Editing a nanobody against a Gordonia HigA antidote protein

The target is a HigA family addiction module antidote protein from an unclassified Gordonia, or possibly one domain of it.

Target sequence: MHQAIHPGEILAEEFMSDLGLSPRQLAGQLGVPVGDVREIIEGRRAISLTMSQRLGKLFNQSETFWLTLQTDHDKEVSARGAGGNVETR

Starting nanobody (VHH, 119 residues): QVQLQESGGGLVQSGGSLRLSCAASRNILYFHTLGWYRQAPGNQRELVASISMMGNIKYVDSVKGRFTISRDIAENTVYLQMNSLNPEDTAVYYCKGELRHKGEKTDYWGKGTQVTVSS

Co-folded model of the target and the binder:
Amino acid sequence: MHQAIHPGEILAEEFMSDLGLSPRQLAGQLGVPVGDVREIIEGRRAISLTMSQRLGKLFNQSETFWLTLQTDHDKEVSARGAGGNVETR
Amino acid sequence: QVQLQESGGGLVQSGGSLRLSCAASRNILYFHTLGWYRQAPGNQRELVASISMMGNIKYVDSVKGRFTISRDIAENTVYLQMNSLNPEDTAVYYCKGELRHKGEKTDYWGKGTQVTVSS
Repeated sequence: MHQAIHPGEILAEEFMSDLGLSPRQLAGQLGVPVGDVREIIEGRRAISLTMSQRLGKLFNQSETFWLTLQTDHDKEVSARGAGGNVETR
Repeated sequence: QVQLQESGGGLVQSGGSLRLSCAASRNILYFHTLGWYRQAPGNQRELVASISMMGNIKYVDSVKGRFTISRDIAENTVYLQMNSLNPEDTAVYYCKGELRHKGEKTDYWGKGTQVTVSS
């Protein structure tokens, strides 16, 4: 049984950890508040198109790499809540 | 549950080409690493080619310039294009996906596809 993987976990574990970036350092490089970064990596804030573009530029990824992961996560979360949620089935 | 299904193996003459496919049951961008391994009779399973989440590609030296790993995100598939095949490439080829989630590493393997290169 797998759980939906929030793109913030990928950001923290696959990118920040490998590059030795703290949330404060990453926020500085992105030009955003550190609270936004912390909320993303903790799974409390979605990655917007604008944030995806900033992250893509910083990490040499496509502009939509992170948005694609966020969209897939949101679809997976919605599918898992189908039994009680209004938005599915 | 993640499933990987290889296809495209078979018998080919030396100098020929094959393209292996590995279809995943999950968005392939989630894998820390996706790759191809092979195992000939009597040998240990060895890495052939891999592609990381960041897009970094590795090849074993013996296949460089002949094999190309690629992925198609829309089709949820990883490919191995094998050109200039020789009998030493004969092996069962396995697709492997490494998923990492909340500090846990999980490896998923396909069932393998046979590649036989005749002289």

Numbering runs sequentially along each chain, without an antibody numbering scheme. All structures and outcomes here are computed, with the effects judged at the modelled interface, and nothing is measured.

The starting design sits on a mostly helical surface. In CDR1, Leu29 lies against target Phe65 and Leu69, while Tyr30 contacts target Ile5, Ile10, Leu69 and Asp72 and adds hydrogen bonds. Arg26 forms a salt bridge with target Glu76, and His32 hydrogen bonds to target Glu14. In CDR2, Met53 and Met54 both meet target Phe15. In CDR3, His101 and the Lys102 backbone hydrogen bond to target Glu9. Each variant is built on the best design so far, called the parent, and compared with it.

1. Valine in place of Lys102, with threonine in place of Gly103, is predicted to be deleterious. In the parent, the Lys102 backbone hydrogen bonds to target Glu9 and Gly103 grazes target Glu13. The variant cannot be placed reliably, so its contacts are unknown. Adjacent beta-branched residues may restrict the shape of CDR3, and a positive charge is lost near acidic residues. The parent stays.

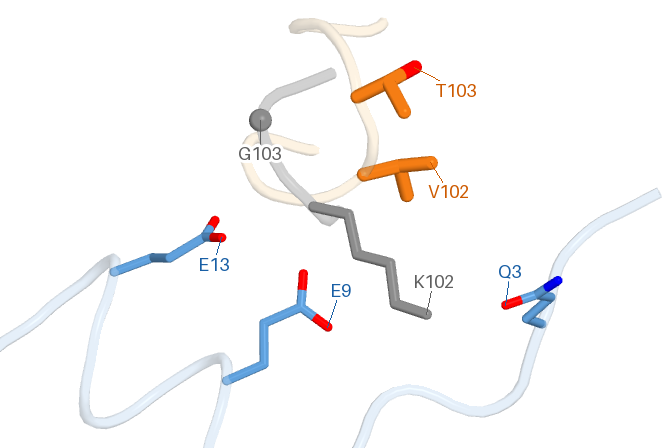
Valine at 102 and threonine at 103, laid onto the parent's pose near target Gln3, Glu9 and Glu13, with old side chains gray, new ones orange and target residues blue. Here and below, any dashes link polar atoms that lie close in one sampled model; some don't hold up in repeat predictions, and the text doesn't count them.

2. Valine in place of Met53 is predicted to improve binding. This CDR2 residue keeps target Glu14 and Phe15 but lets go of Ile10, while neighbouring Met54 gains target Glu14, Asp18 and Leu19. A shorter hydrophobic side chain probably lets the loop settle closer to the helix. Val53 is carried forward.

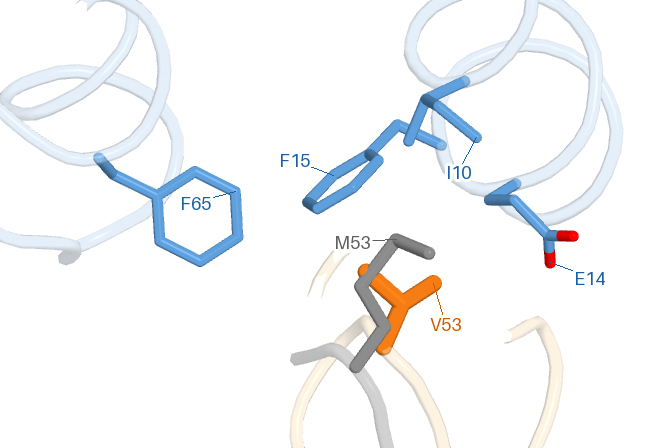
Valine in place of Met53, with target Ile10, Glu14, Phe15 and Phe65.

3. Tyrosine in place of Arg26, asparagine in place of Val53 and tryptophan in place of His101 are together predicted to be strongly deleterious. The old residues supply a salt bridge to target Glu76, packing against target Phe15 and a hydrogen bond to target Glu9, respectively. No dependable pose emerges, and with all three CDRs changed, no single edit can be blamed. The parent is kept.

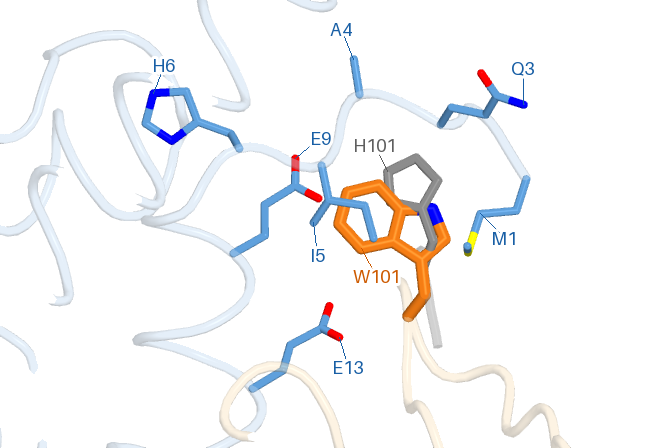
Tryptophan in place of His101, with target residues including Gln3, Ile5, Glu9 and Glu13.

4. Arginine in place of His32 is predicted to stabilize the complex. Both side chains rest against target Glu14, but the histidine's hydrogen bond becomes a salt bridge. Met54 also trades its Glu14 contact for a backbone hydrogen bond to target Gln61. A long, positively charged side chain plausibly suits this acidic spot better than a mostly neutral ring. This becomes the parent.

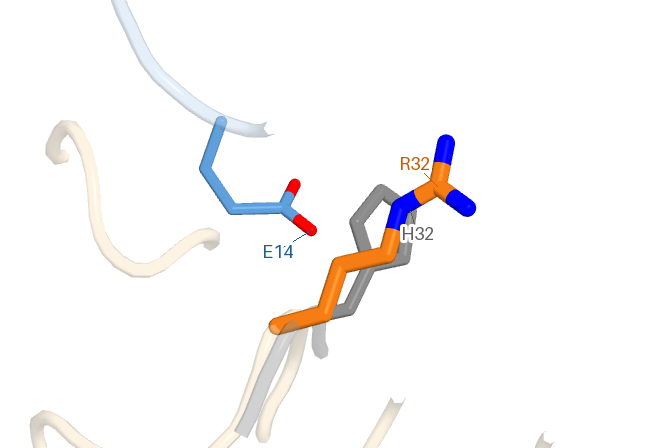
Arginine in place of His32, beside target Glu14.

5. With proline in place of Leu99, lysine in place of Arg100 and lysine in place of Tyr108, the variant is predicted to impair binding severely. Of these CDR3 residues, Leu99 contacts target Ile5, while the others only brush the target. The new pose is too uncertain to read. Proline could distort the loop's base, though its effect is not isolated. None of the edits is kept.

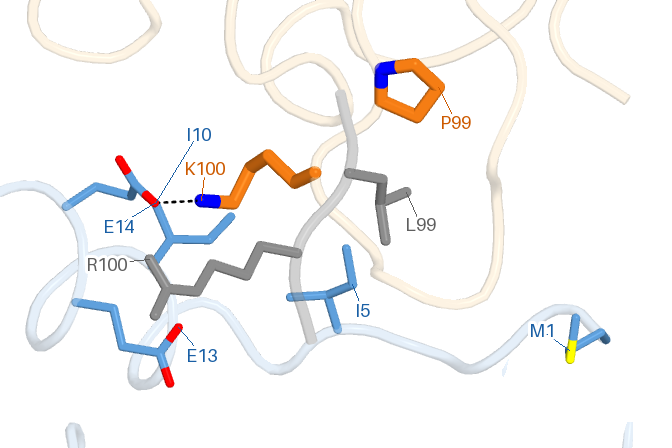
Proline at 99 and lysine at 100, with target Met1, Ile5, Ile10, Glu13 and Glu14.

6. Isoleucine in place of Val53 is predicted to destabilize the complex. It keeps target Glu14 and Phe15 but exchanges Ile10 for Phe65, and the binder's framework residue Ile73 loses its own contact with Phe65. Since methionine also ranks below valine, the site seems to have little spare room, even for one extra carbon. Val53 stays.

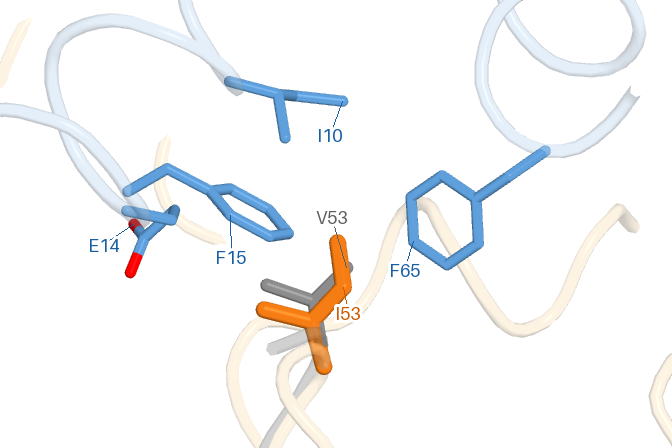
Isoleucine in place of Val53, with target Ile10, Glu14, Phe15 and Phe65.

7. Proline in place of Arg32, paired with aspartate in place of Lys102, is predicted to be highly deleterious. The parent uses these positions for the salt bridge to target Glu14 and the backbone hydrogen bond to target Glu9. The variant has no trustworthy placement. Removing two positive charges and adding a negative one is likely a poor match for this acidic helix. The parent stands.

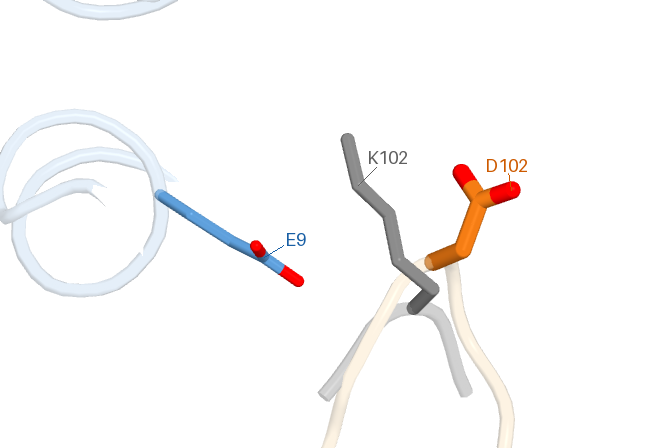
Aspartate in place of Lys102, near target Glu9.

8. Arginine in place of Lys102 is predicted to be neutral. The hydrogen bond to target Glu9 persists, as expected for a backbone contact, and the charge is unchanged. Binder Asn27 gains contact with target Asp72, and Tyr30 gains a hydrogen bond to the backbone of target Ile5, without a net benefit. Lys102 stays for now.

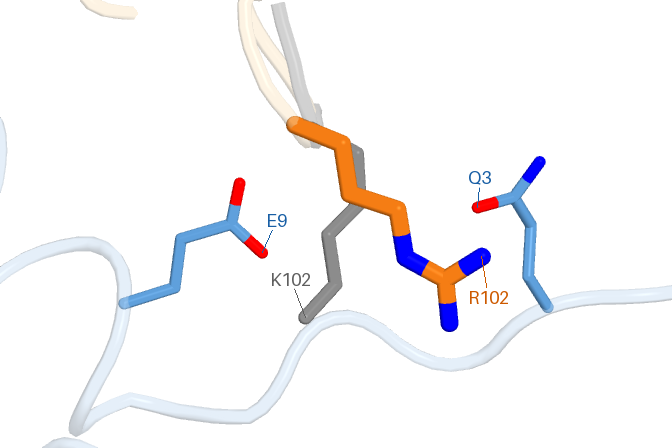
Arginine in place of Lys102, with target Gln3 and Glu9.

9. Leucine in place of Arg26, phenylalanine in place of Tyr30 and arginine in place of Lys102 are jointly predicted to be beneficial. Position 26 gives up its salt bridge to target Glu76. Phe30 lacks the tyrosine's hydrogen bonds but still lies against target Ile5, Ile10, Leu69 and Asp72, and now His73. Arg102 keeps the backbone bond to target Glu9 and makes little difference alone, so the gain probably comes from CDR1, perhaps because a plain aromatic ring suits this largely hydrophobic patch. All three edits go forward.

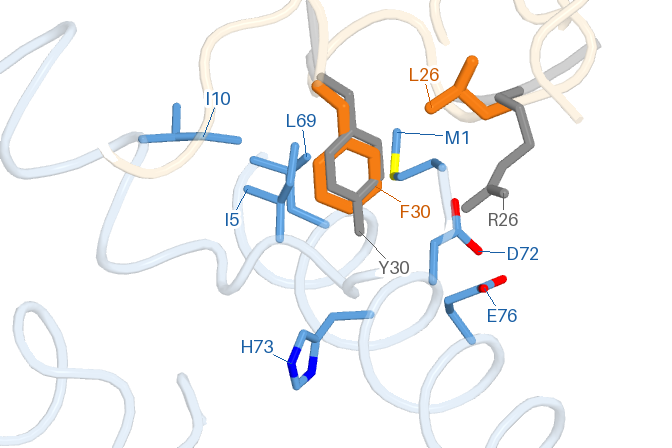
Phenylalanine at 30 and leucine at 26, with target residues including Ile5, Ile10, Leu69, Asp72, His73 and Glu76.

10. Arginine in place of Asn56, along with isoleucine in place of Leu99, is predicted to improve binding. Asn56 has no consistent partner, whereas Arg56 reaches from CDR2 to form a salt bridge with target Asp18. Position 99 only grazes target Ile5 with either side chain. The new charge pair is the likelier cause, though neither edit is tested alone. Both join the parent.

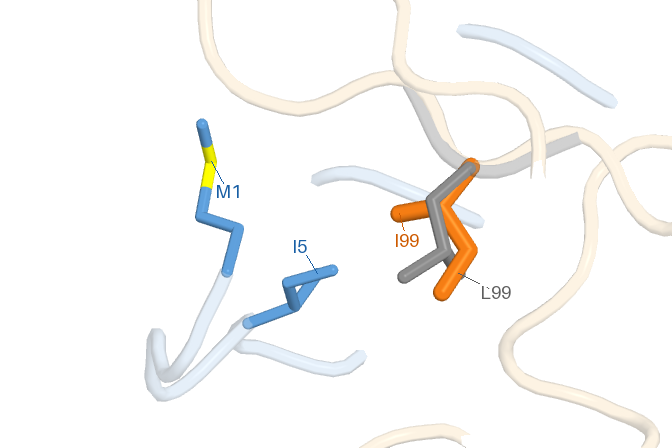
Isoleucine in place of Leu99, with target Met1 and Ile5.

11. Isoleucine in place of Leu26 and isoleucine in place of Lys105 are predicted to stabilize the complex. Neither position has a lasting contact with the target, before or after. The visible change is at binder Arg100, which now lies along target Glu13 and forms a salt bridge with Glu14. A shift in CDR3 is conceivable, but the contacts do not show how the edits would cause it. Both are retained.

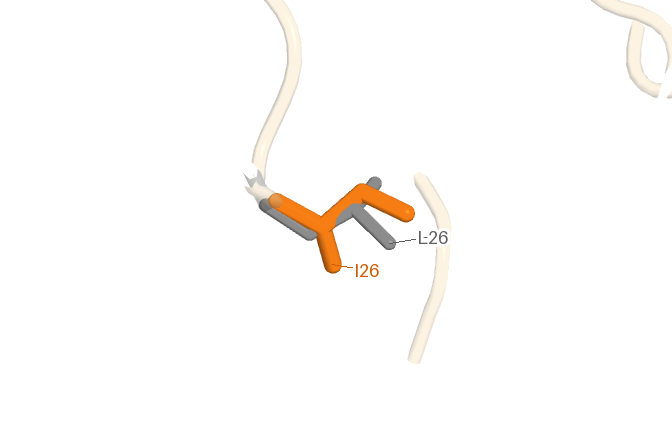
Isoleucine in place of Leu26, with no target residue close enough to draw.

12. Aspartate in place of Leu29, with valine in place of Ile99, is predicted to destabilize the complex considerably. Asp29 still meets target Phe65 and Leu69, which puts a charge against hydrophobic side chains and is probably costly. Val99 makes fuller contact with target Ile5, and small gains appear elsewhere, but binder Asn27, Val53 and Met54 lose their links to target Thr68, Ile10 and Gln61, respectively. The parent is unchanged.

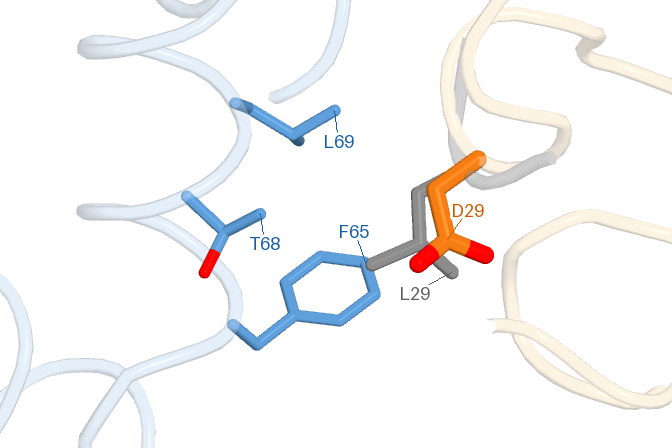
Aspartate in place of Leu29, with target Phe65, Thr68 and Leu69.

13. Proline in place of Arg32 and tyrosine in place of Arg56 are predicted to impair binding greatly. Pro32 still touches target Glu14 but cannot pair with its charge, and Tyr56 only skims target Asp18 and Leu19. Binder Phe30 also loses target Asp72, while Asn27 gains a hydrogen bond to the target's Thr68 backbone. Losing both salt bridges is a plausible cause, possibly compounded by proline reshaping CDR1. Both arginines stay.

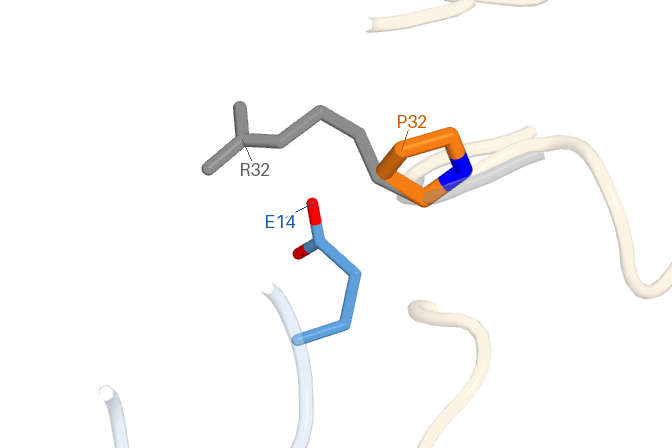
Proline in place of Arg32, beside target Glu14.

14. Glutamate in place of Arg100 is predicted to be strongly deleterious. The arginine lies along target Glu13 and pairs with Glu14, whereas the glutamate brings a negative charge close to both. Binder Arg32 loses its salt bridge to Glu14 as well. As a lone edit, this is the clearest sign that the helix repels acidic side chains. Arg100 is kept.

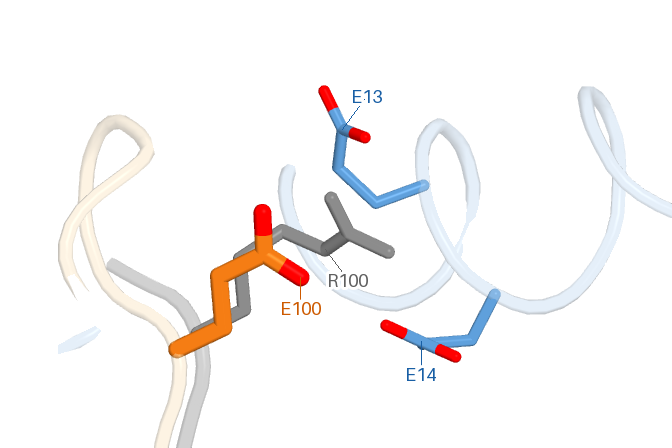
Glutamate in place of Arg100, with target Glu13 and Glu14.

15. Tyrosine in place of Leu29, combined with histidine in place of Phe30, is predicted to destabilize the complex markedly. Tyr29 keeps target Phe65 and Leu69. His30 retains target Leu69 and hydrogen bonds to Asp72 but no longer reaches Ile5 or Ile10, and binder Val53 loses Ile10 too. The new hydrogen bond apparently cannot repay the lost hydrophobic packing, although the bulkier Tyr29 may contribute. Neither edit goes forward.

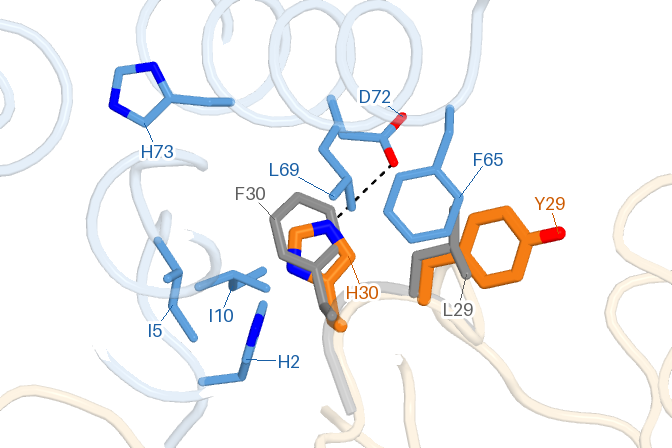
Tyrosine at 29 and histidine at 30, with target residues including Ile5, Ile10, Phe65, Leu69 and Asp72.

16. Phenylalanine in place of Met54, with serine in place of Arg100, is predicted to impair binding substantially. Phe54 preserves the contacts with target Phe15, Leu19 and Gln61, dropping only Asp18. Ser100 is short and uncharged, so it makes only glancing contact and has no salt bridge to target Glu14. That looks like the larger loss, but the effects cannot be separated. The parent remains.

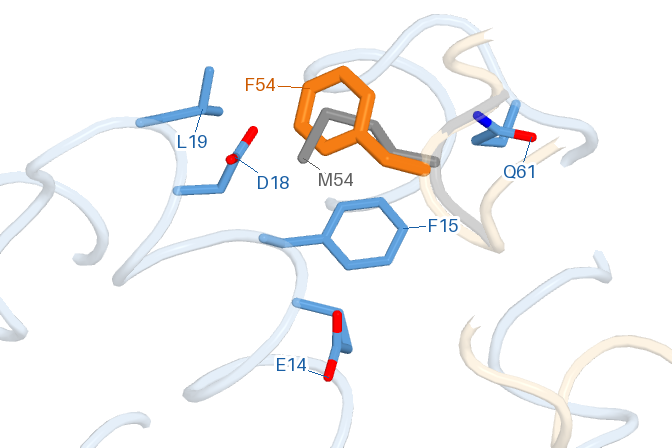
Phenylalanine in place of Met54, with target Glu14, Phe15, Asp18, Leu19 and Gln61.

17. Lysine in place of Arg32 is predicted to be neutral. It still rests against target Glu14, although the salt bridge is no longer seen. A long, positive side chain nearby may be enough, particularly with binder Arg100 pairing with the same glutamate. Arg32 stays.

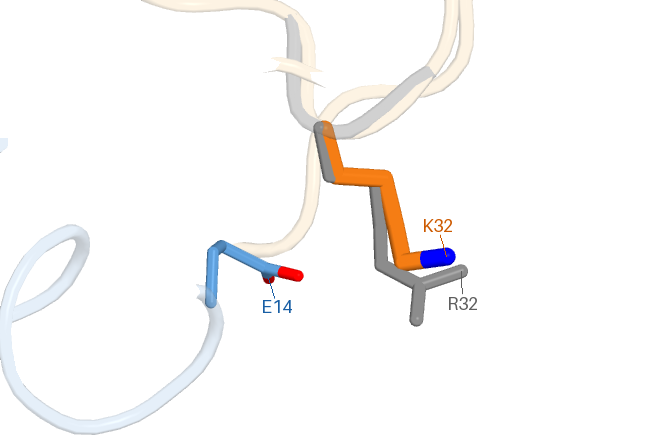
Lysine in place of Arg32, beside target Glu14.

18. Glycine in place of Asn27, asparagine in place of Arg32 and leucine in place of Arg100 are predicted to be severely deleterious. The edits remove the side chain that hydrogen bonds to target Thr68 and Asp72, along with both positive charges facing target Glu14. The model finds no convincing arrangement, perhaps because so many polar anchors go at once. The parent is retained.

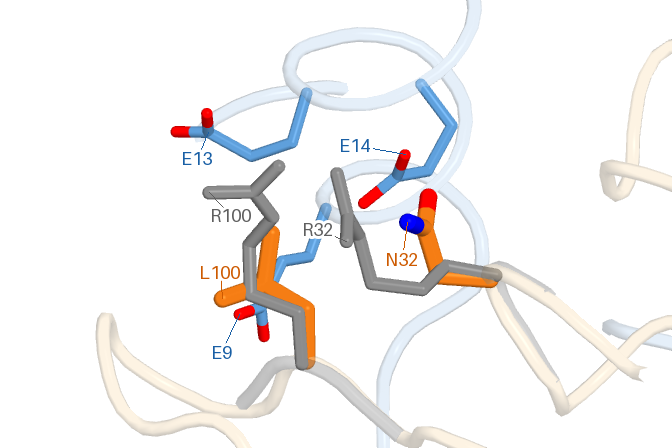
Asparagine at 32 and leucine at 100, laid onto the parent's pose near target Glu9, Glu13 and Glu14.

19. Glutamine in place of Asn27, plus proline in place of Arg32, is predicted to destabilize the complex greatly. The longer Gln27 lies against target Asp72 and hydrogen bonds to it, but loses Thr68. Pro32 again lacks the salt bridge to target Glu14, and binder Phe30 again loses Asp72. That repeated loss hints that proline disturbs CDR1, though it is never tested alone. The parent stays.

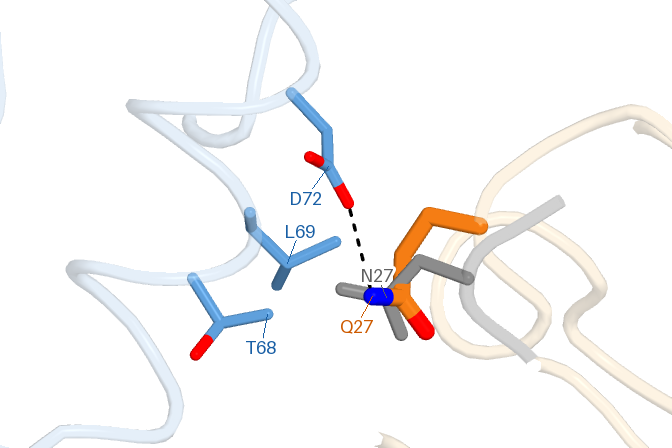
Glutamine in place of Asn27, with target Thr68, Leu69 and Asp72.

The best design overall is variant 11, which is predicted to bind far better than the start and has a confidently modelled interface. Its new residues are Ile26, Phe30, Arg32, Val53, Arg56, Ile99, Arg102 and Ile105.

Final sequence: QVQLQESGGGLVQSGGSLRLSCAASINILFFRTLGWYRQAPGNQRELVASISVMGRIKYVDSVKGRFTISRDIAENTVYLQMNSLNPEDTAVYYCKGEIRHRGEITDYWGKGTQVTVSS

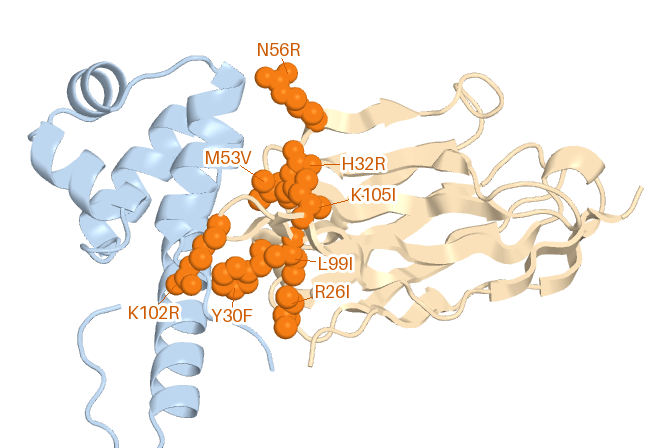
The whole final complex, with the target pale blue, the binder pale orange and side chains that differ from the start shown as orange spheres.

For this target, the predictions favor hydrophobic packing flanked by positive charge. On the binder, that means leucine at 29 against target Phe65 and Leu69, phenylalanine at 30 against target Ile5, Ile10 and Leu69, and a compact valine at 53 beside Met54 over target Phe15. The acidic helix is best met by arginine or lysine at 32 and arginine at 100, both facing target Glu14, and probably by arginine at 56 for target Asp18.

The favored design also keeps hydrogen bonds from Asn27 to target Thr68 and Asp72, from His101 and the backbone at 102 to target Glu9, and from the Met54 backbone to target Gln61. Lysine and arginine serve about equally at 102, and the salt bridge from position 26 appears dispensable.

The predictions argue most directly against a negative charge at 100 and a side chain larger than valine at 53. With less certainty, because these edits come in combinations, they also argue against charged or polar residues at 29 and 30, proline at 32, and removing the positive charges that face the acidic helix.